Side-chain substitutions in a minibinder against tryptophan 2,3-dioxygenase

The target, from tryptophan 2,3-dioxygenase, had the sequence: MSGGCPYFEKKHLLFKSKLLRNEEEADDSQKGINKASEGGIIYGDYLQLDKVVTAQVLQSELKGNKIHDEHLFIVTHQAYELWFKQILWELDSVREIFISGHVSTSESKSTLTNISIRAVCLFFFLN

The starting design, an 81-residue minibinder, was: EDLEEAFERVLRGLRERQKELLKEIEELKEMIESFEGDPEDRRILAKLRRVLDRLAEYLAESDDEFDEFYRKARDEDEDLD

In silico complex, binder last:
């Protein structure tokens, strides 16, 4: 990683602007200029793609004998770790509901139901 | 040689990660089982419990993916050794 990608550094400013809604007002007044997605946060910055797609470092290549399939192993497990992080995110939300003692509220029931639904999507991605 | 050691460290890290996830799943299943509430609450939690069971099953099965990658890289892709 070259440690100073202008695309990556610009990401934080655009995301903050979106949260503060400064770009929405600029978009309204300059639609012709911002049609090419200049306003607001852009896809690559929002997902931090520079970090994501540069994080594949093959041990086999570092040792001088590149194994082609190691890249797939890395990408597959990086995807699993992202989905594991999503699982933990949902489990933490459930745990907070139990600790709060508010399991029976309609808000908590909706959250638990949505977590069950999202878990079905998770199985599709892990399979 | 060094490559083998690197992959062994990766595999050990993967197994520790899986153990931590399974522990979190089991702790939450215990909280669900200890919950006493009306039938609607228990029905919602039963769906979540079923999801957690399937996640634990899936995590237990994924150990084979690393072994398959390693075997495939050594045996089947090209050189057979």
């Amino acid at each position: 990683m070259s440690g100073g990608c202008p695309y990556f550094e610009k990401k934080h400013l655009l995301f903050k602007s979106k949260l503060l809604r400064n770009e929405e007002e600029a978009d309204d007044s300059q639609k012709g200029i911002n049609k090419a997605s200049e306003g607001g946060i852009i896809y690559g910055d929002y997902l931090q793609l520079d970090k994501v797609v540069t994080a594949q470092v093959l041990q086999s290549e570092l040792k001088g004998n590149k194994i082609h399939d190691e890249h797939l192993f890395i990408v597959t497990h990086q995807a699993y770790e992202l989905w594991f992080k999503q699982i933990l995110w949902e489990l933490d939300s459930v745990r907070e509901i139990f600790i709060s003692g508010h399991v029976s509220t309609s808000e908590s029931k909706s959250t638990l139901t949505n977590i069950s639904i999202r878990a079905v999507c998770l199985f599709f991605f892990l399979n | 040689e060094d490559l083998e050691e690197a992959f062994e460290r990766v595999l050990r890290g993967l197994r520790e990660r899986q153990k931590e996830l399974l522990k979190e799943i089991e702790e939450l299943k215990e909280m669900i089982e200890s919950f006493e509430g009306d039938p609607e609450d228990r029905r919602i939690l039963a769906k979540l419990r079923r999801v957690l069971d399937r996640l634990a099953e899936y995590l237990a099965e994924s150990d084979d993916e690393f072994d398959e990658f390693y075997r495939k890289a050594r045996d089947e892709d090209e050189d057979l050794d």

Two binder helices lay along a largely helical target surface running from Q59 to N127. Nothing was measured in the laboratory, and all structures and outcomes were computed predictions. Each candidate was built on and compared with the working design, the best found up to that point.

The first candidate changed F to Y at position 7, which lay against target E70, and E to H at position 65, which hydrogen-bonded to target Y80. It was predicted to gain affinity and became the working design. Y7 also reached target F73, while H65 made no steady contact. Broader packing by the first helix may have helped.

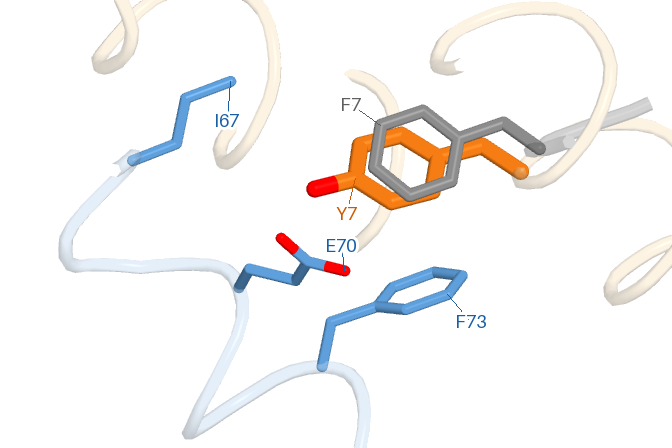
F to Y at position 7 near target I67, E70 and F73, with the old side chain gray, the new one orange and target residues blue. Throughout, dashed lines are the polar contacts of just the one model drawn; the text follows the consensus of the predictions, so the two can differ.

Next came L to D at position 28, nestled against target L91, V94 and R95, and I to L at position 32, on target F98. Predicted binding was greatly diminished. L32 still met F98, but D28 traded its packing for a salt bridge with R95, and the binder shifted. A carboxylate probably suited this hydrophobic patch poorly.

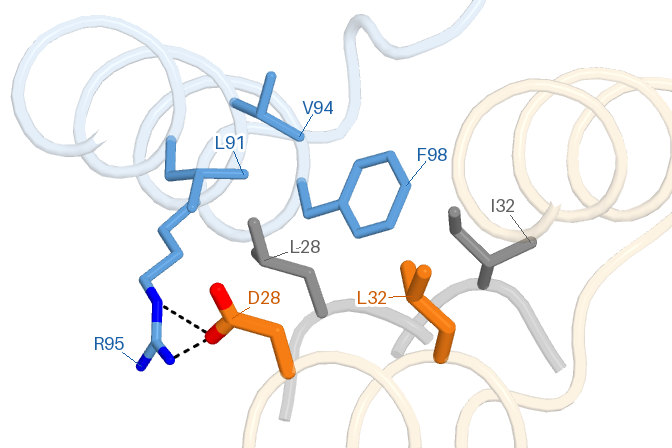
L to D at position 28 and I to L at position 32, near target L91, V94, R95 and F98.

Another candidate changed L to I at position 21, on target F84, I87 and L88, and F to V at position 69, on target L72. The calculation suggested a gain in affinity, and both were kept. I21 retained F84 and L88, and V69 met target T76. These β-branched side chains may have fitted more snugly, though the contacts gave no clear explanation.

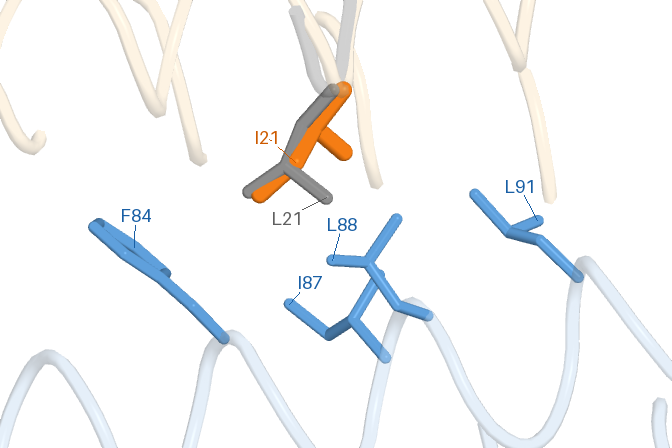
L to I at position 21, near target F84, I87, L88 and L91.

L to S at position 14, on target F84, was paired with D to S at position 41, which hydrogen-bonded to target S104 and formed a salt bridge with K109. The modelled interface bound better, and this became the working design. S14 hydrogen-bonded to target H77 and S41 still bonded to S104, while binder Y7 and D38 gained bonds to target E70 and S104. Small hydroxyl-bearing side chains perhaps let these polar partners line up.

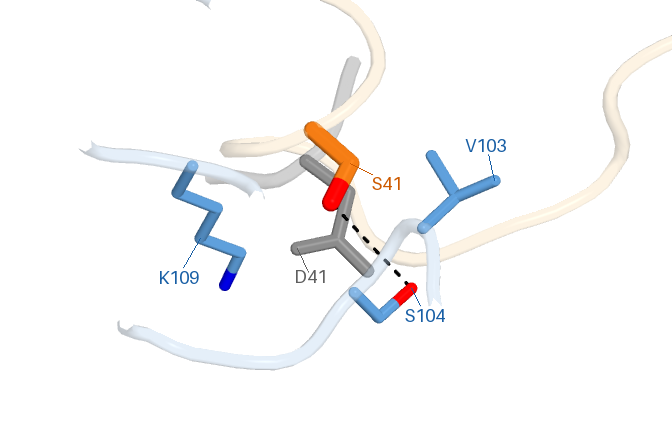
D to S at position 41, near target V103, S104 and K109.

F to Y at position 35, in the loop against target F98 and V103, accompanied Y to L at position 70, on target F73. The candidate was predicted to retain the affinity of the working design, which stayed in place. Y35 preserved the ring's contacts, whereas L70 only grazed target L72, suggesting that its predecessor's packing was dispensable.

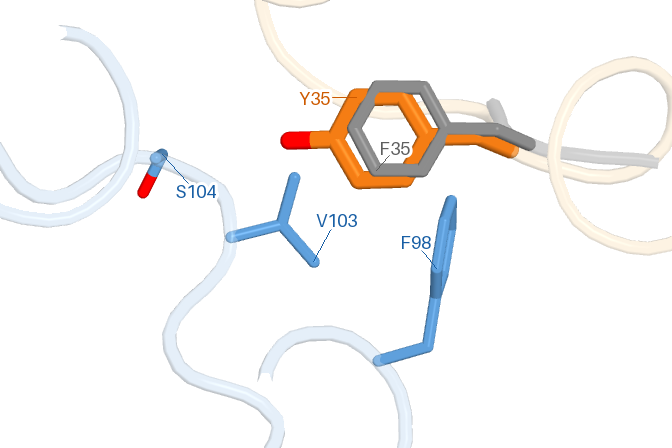
F to Y at position 35, near target F98, V103 and S104.

R to N at position 17, salt-bridged to target E81, was examined with F to V at position 66, on target T76, H77, Y80 and F84. Computed binding was diminished. N17 made only a hydrogen bond to E81, and V66 fell short of Y80 and F84. Either shortened side chain could have been responsible.

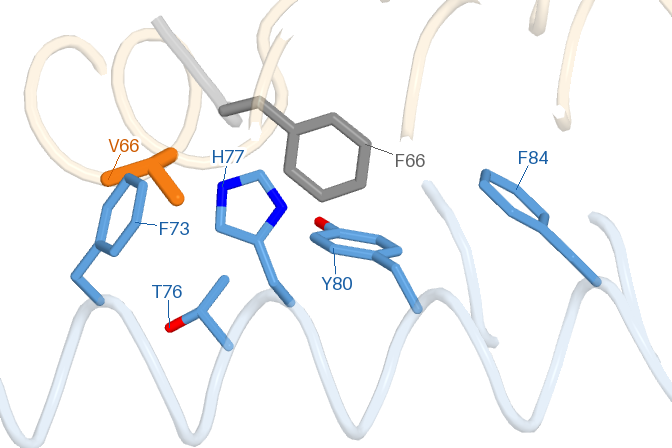
F to V at position 66, near target F73, T76, H77, Y80 and F84.

R to N at position 17, opposite target E81, was then combined with A to Y at position 73, on target D69. The prediction was a probable loss in affinity. N17 again replaced packing and a salt bridge with a hydrogen bond, and Y73 found no steady partner. The recurrence cast suspicion on asparagine without isolating it.

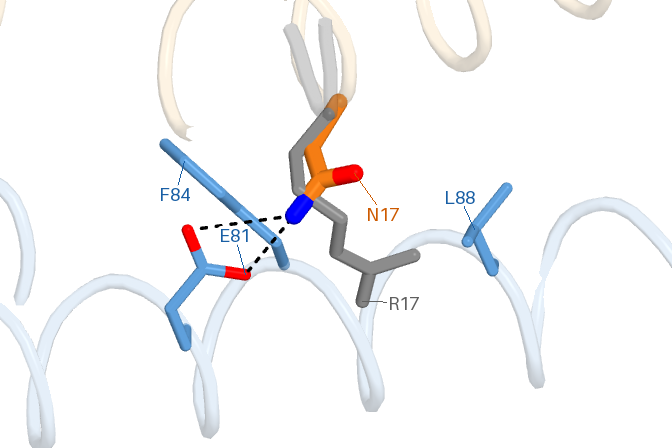
R to N at position 17, near target E81, F84 and L88.

L to I substitutions were made at position 3, on target Q59, S60 and K63, and position 48, on target V94. The modelled interface bound worse. I3 turned to target I67, and I48 to target L112 and S116. Branching nearer the backbone apparently redirected both side chains despite their unchanged size.

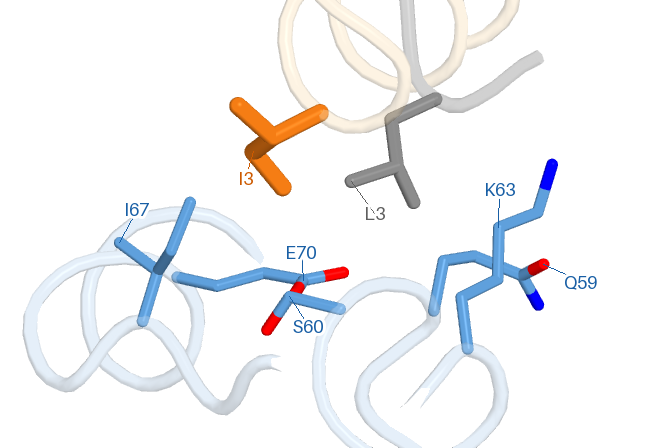
L to I at position 3, near target Q59, S60, K63, I67 and E70.

L to Q at position 52, which only brushed target L91, came with E to D at position 76, which lay along target I67, H68 and D69 and bonded to the backbone of the latter two. The candidate was predicted to lose much affinity. Neither new residue made a steady contact, and the binder shifted. Glutamine may have disturbed packing between the binder's own helices.

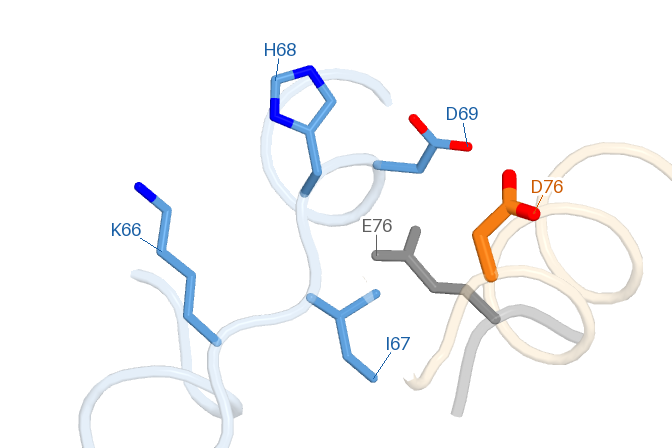
E to D at position 76, near target K66, I67, H68 and D69.

A to R at position 73, on target D69, was examined with E to S at position 76, along target I67 to D69. Predicted binding was essentially unaffected, and the working design stood. Both positions lost steady contact, so this end of the second helix seemed to contribute little.

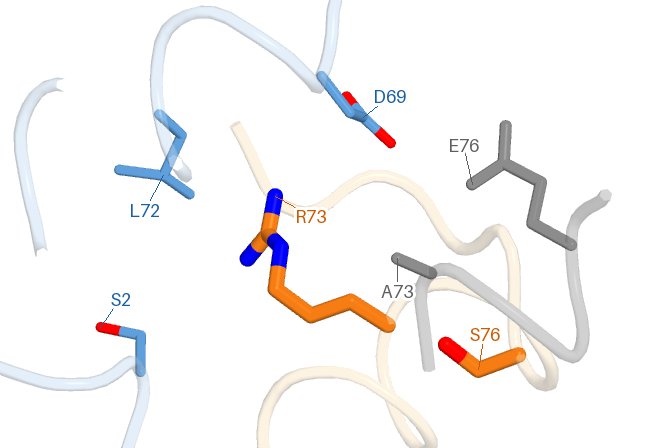
E to S at position 76 and A to R at position 73, near target S2, D69 and L72, with the old binder laid onto the new pose.

I to R at position 25, at the fringe of target L91, was paired with L to Y at position 55, on target I87 and F123. The calculation indicated a large loss in affinity. R25 had no steady partner, while Y55 left F123 for target F84 and L126, and binder H65 and V69 lost contacts. The ring may have displaced the second helix, or arginine may have unsettled the binder's core.

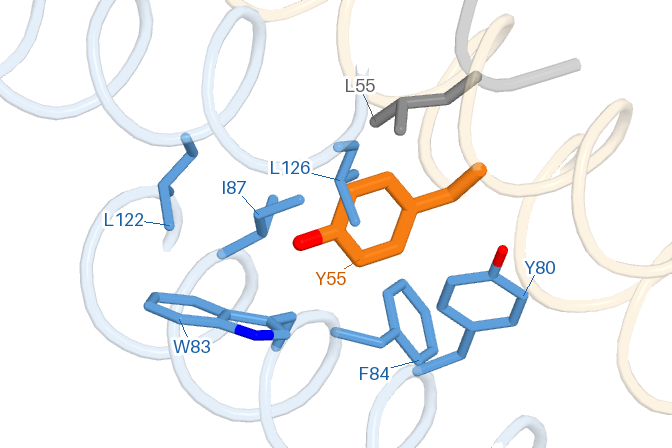
L to Y at position 55, near target Y80, W83, F84, I87, L122 and L126, with the old binder laid onto the new pose.

R to Y at position 17, salt-bridged to target E81, accompanied E to D at position 76, along target I67 to D69. The modelled interface bound no differently, and neither was kept. Y17 covered target E81, F84 and L88, perhaps replacing the charge interaction with packing that asparagine could not supply. D76 still held I67 and D69, and its tolerance here implicated Q52 in the earlier loss.

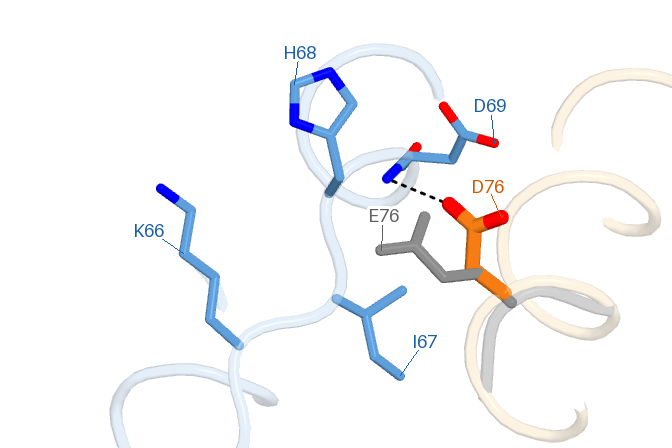
E to D at position 76, near target K66, I67, H68 and D69.

L to F substitutions were made at position 3, on target Q59, S60 and K63, and position 28, on target L91, V94 and R95. The candidate was predicted to lose affinity sharply. F3 retained S60 but swung toward target I67 and E70, binder Y7 lost its bond to E70, and F28 left R95. One or both rings were probably a poor shape for these sites.

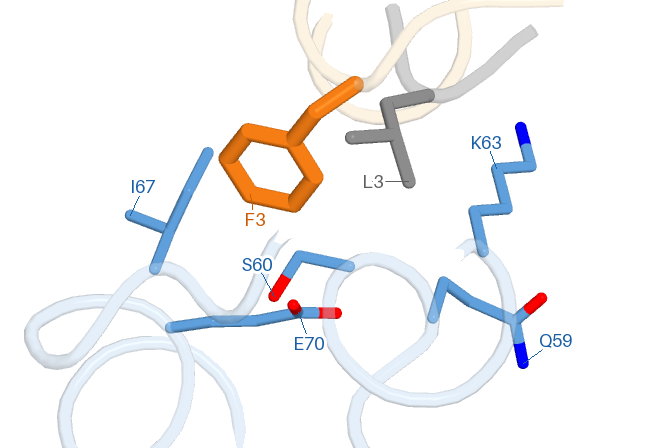
L to F at position 3, near target Q59, S60, K63, I67 and E70.

E to Q at position 24, which touched target L91 and paired with R95 near the like-charged D92, was examined with E to Y at position 76, along target I67 to D69. Computed binding was unaffected, and neither was adopted. Q24 made only glancing contacts, so lost attraction may have been offset by relieved repulsion. Y76 kept the packing without the backbone bonds.

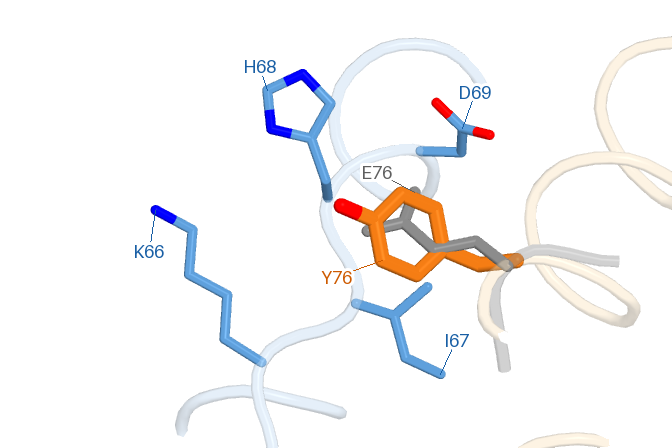
E to Y at position 76, near target K66, I67, H68 and D69.

I to V at position 44, on target K109 and L112, came with D to G at position 77, on target I67. The prediction showed no real difference, leaving the working design unchanged. V44 retained L112 and G77 scarcely reached I67, suggesting that the trimmed contacts were peripheral.

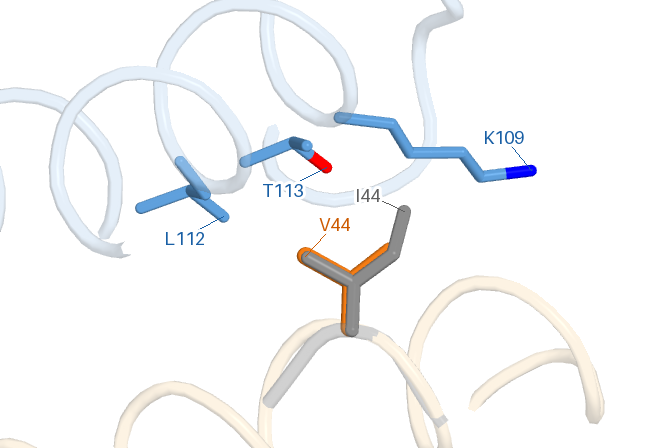
I to V at position 44, near target K109, L112 and T113.

D to E at position 38, bonded to target S104 and K109, was paired with H to I at position 65, which now packed against and hydrogen-bonded to target Y80. The modelled interface bound about as well, and neither was retained. E38 kept the K109 salt bridge and I65 the Y80 packing, so the lost hydrogen bonds appeared inessential.

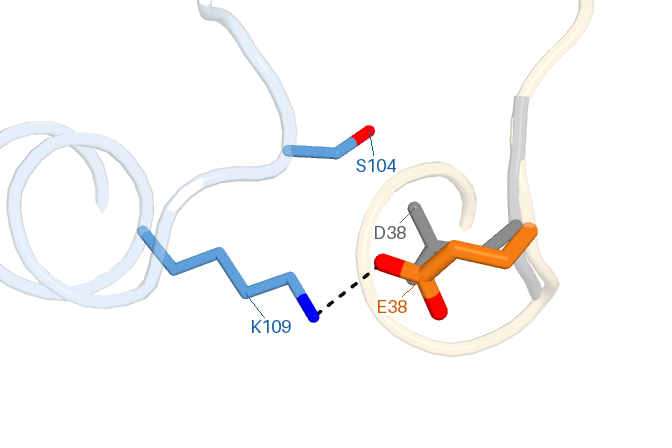
D to E at position 38, near target S104 and K109.

Y to E at position 7, which bonded to target E70 and touched F73, accompanied L to V at position 28, on target L91, V94 and R95. The candidate was predicted to match the working design and did not replace it. E7 kept only F73, suggesting that tyrosine was not required. V28 preserved leucine's contacts, as aspartate and phenylalanine had not.

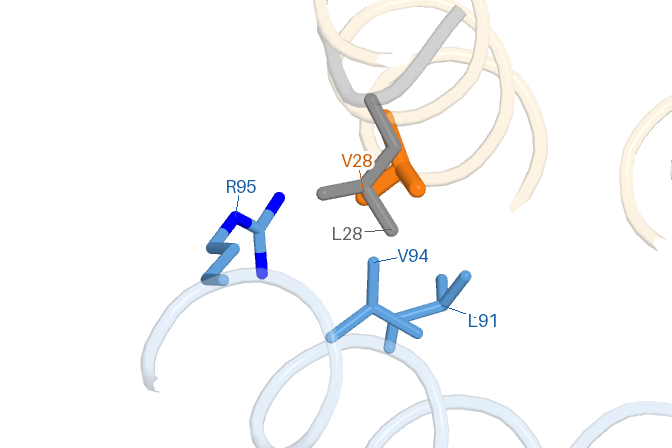
L to V at position 28, near target L91, V94 and R95.

The best design overall carried Y7, S14, I21, S41, H65 and V69, and was predicted to bind far better than the starting design, with a confidently modelled interface. Its sequence was: EDLEEAYERVLRGSRERQKEILKEIEELKEMIESFEGDPESRRILAKLRRVLDRLAEYLAESDDHFDEVYRKARDEDEDLD

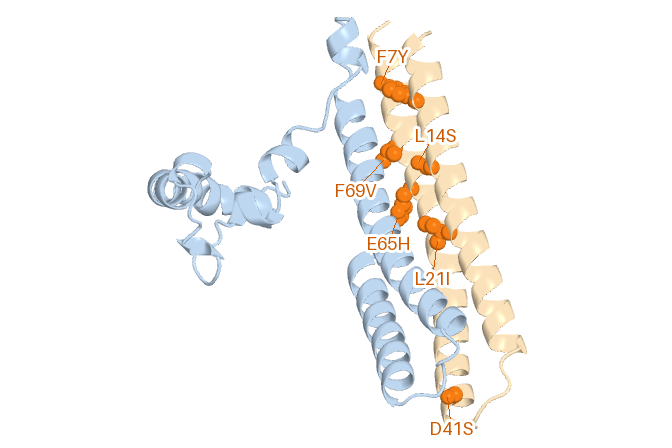
The final complex, with the target pale blue, the binder pale orange and side chains differing from the start as orange spheres.

Because substitutions came in pairs, individual preferences remained inferences. The predictions favored a hydrophobic strip along the target: binder I21 against F84 and L88, leucine or valine at 28 against L91 and V94, L48 against V94, L55 against I87 and F123, and an aromatic at 35 against F98. Binder L3 beside target Q59 to K63, and F66 and V69 around target T76, carried the other end. Polar partners were best met by serines at 14 and 41, facing target H77 and S104, and a large arginine or tyrosine at 17, facing E81.

Binder positions 7, 38, 44, 65, 76 and 77 tolerated change. The predictions disfavored designs with charge or an aromatic ring at 28, isoleucine or phenylalanine at 3, asparagine at 17, or polar replacements at 25, 52 and 55, and suggested caution in reshaping L48 or shortening F66.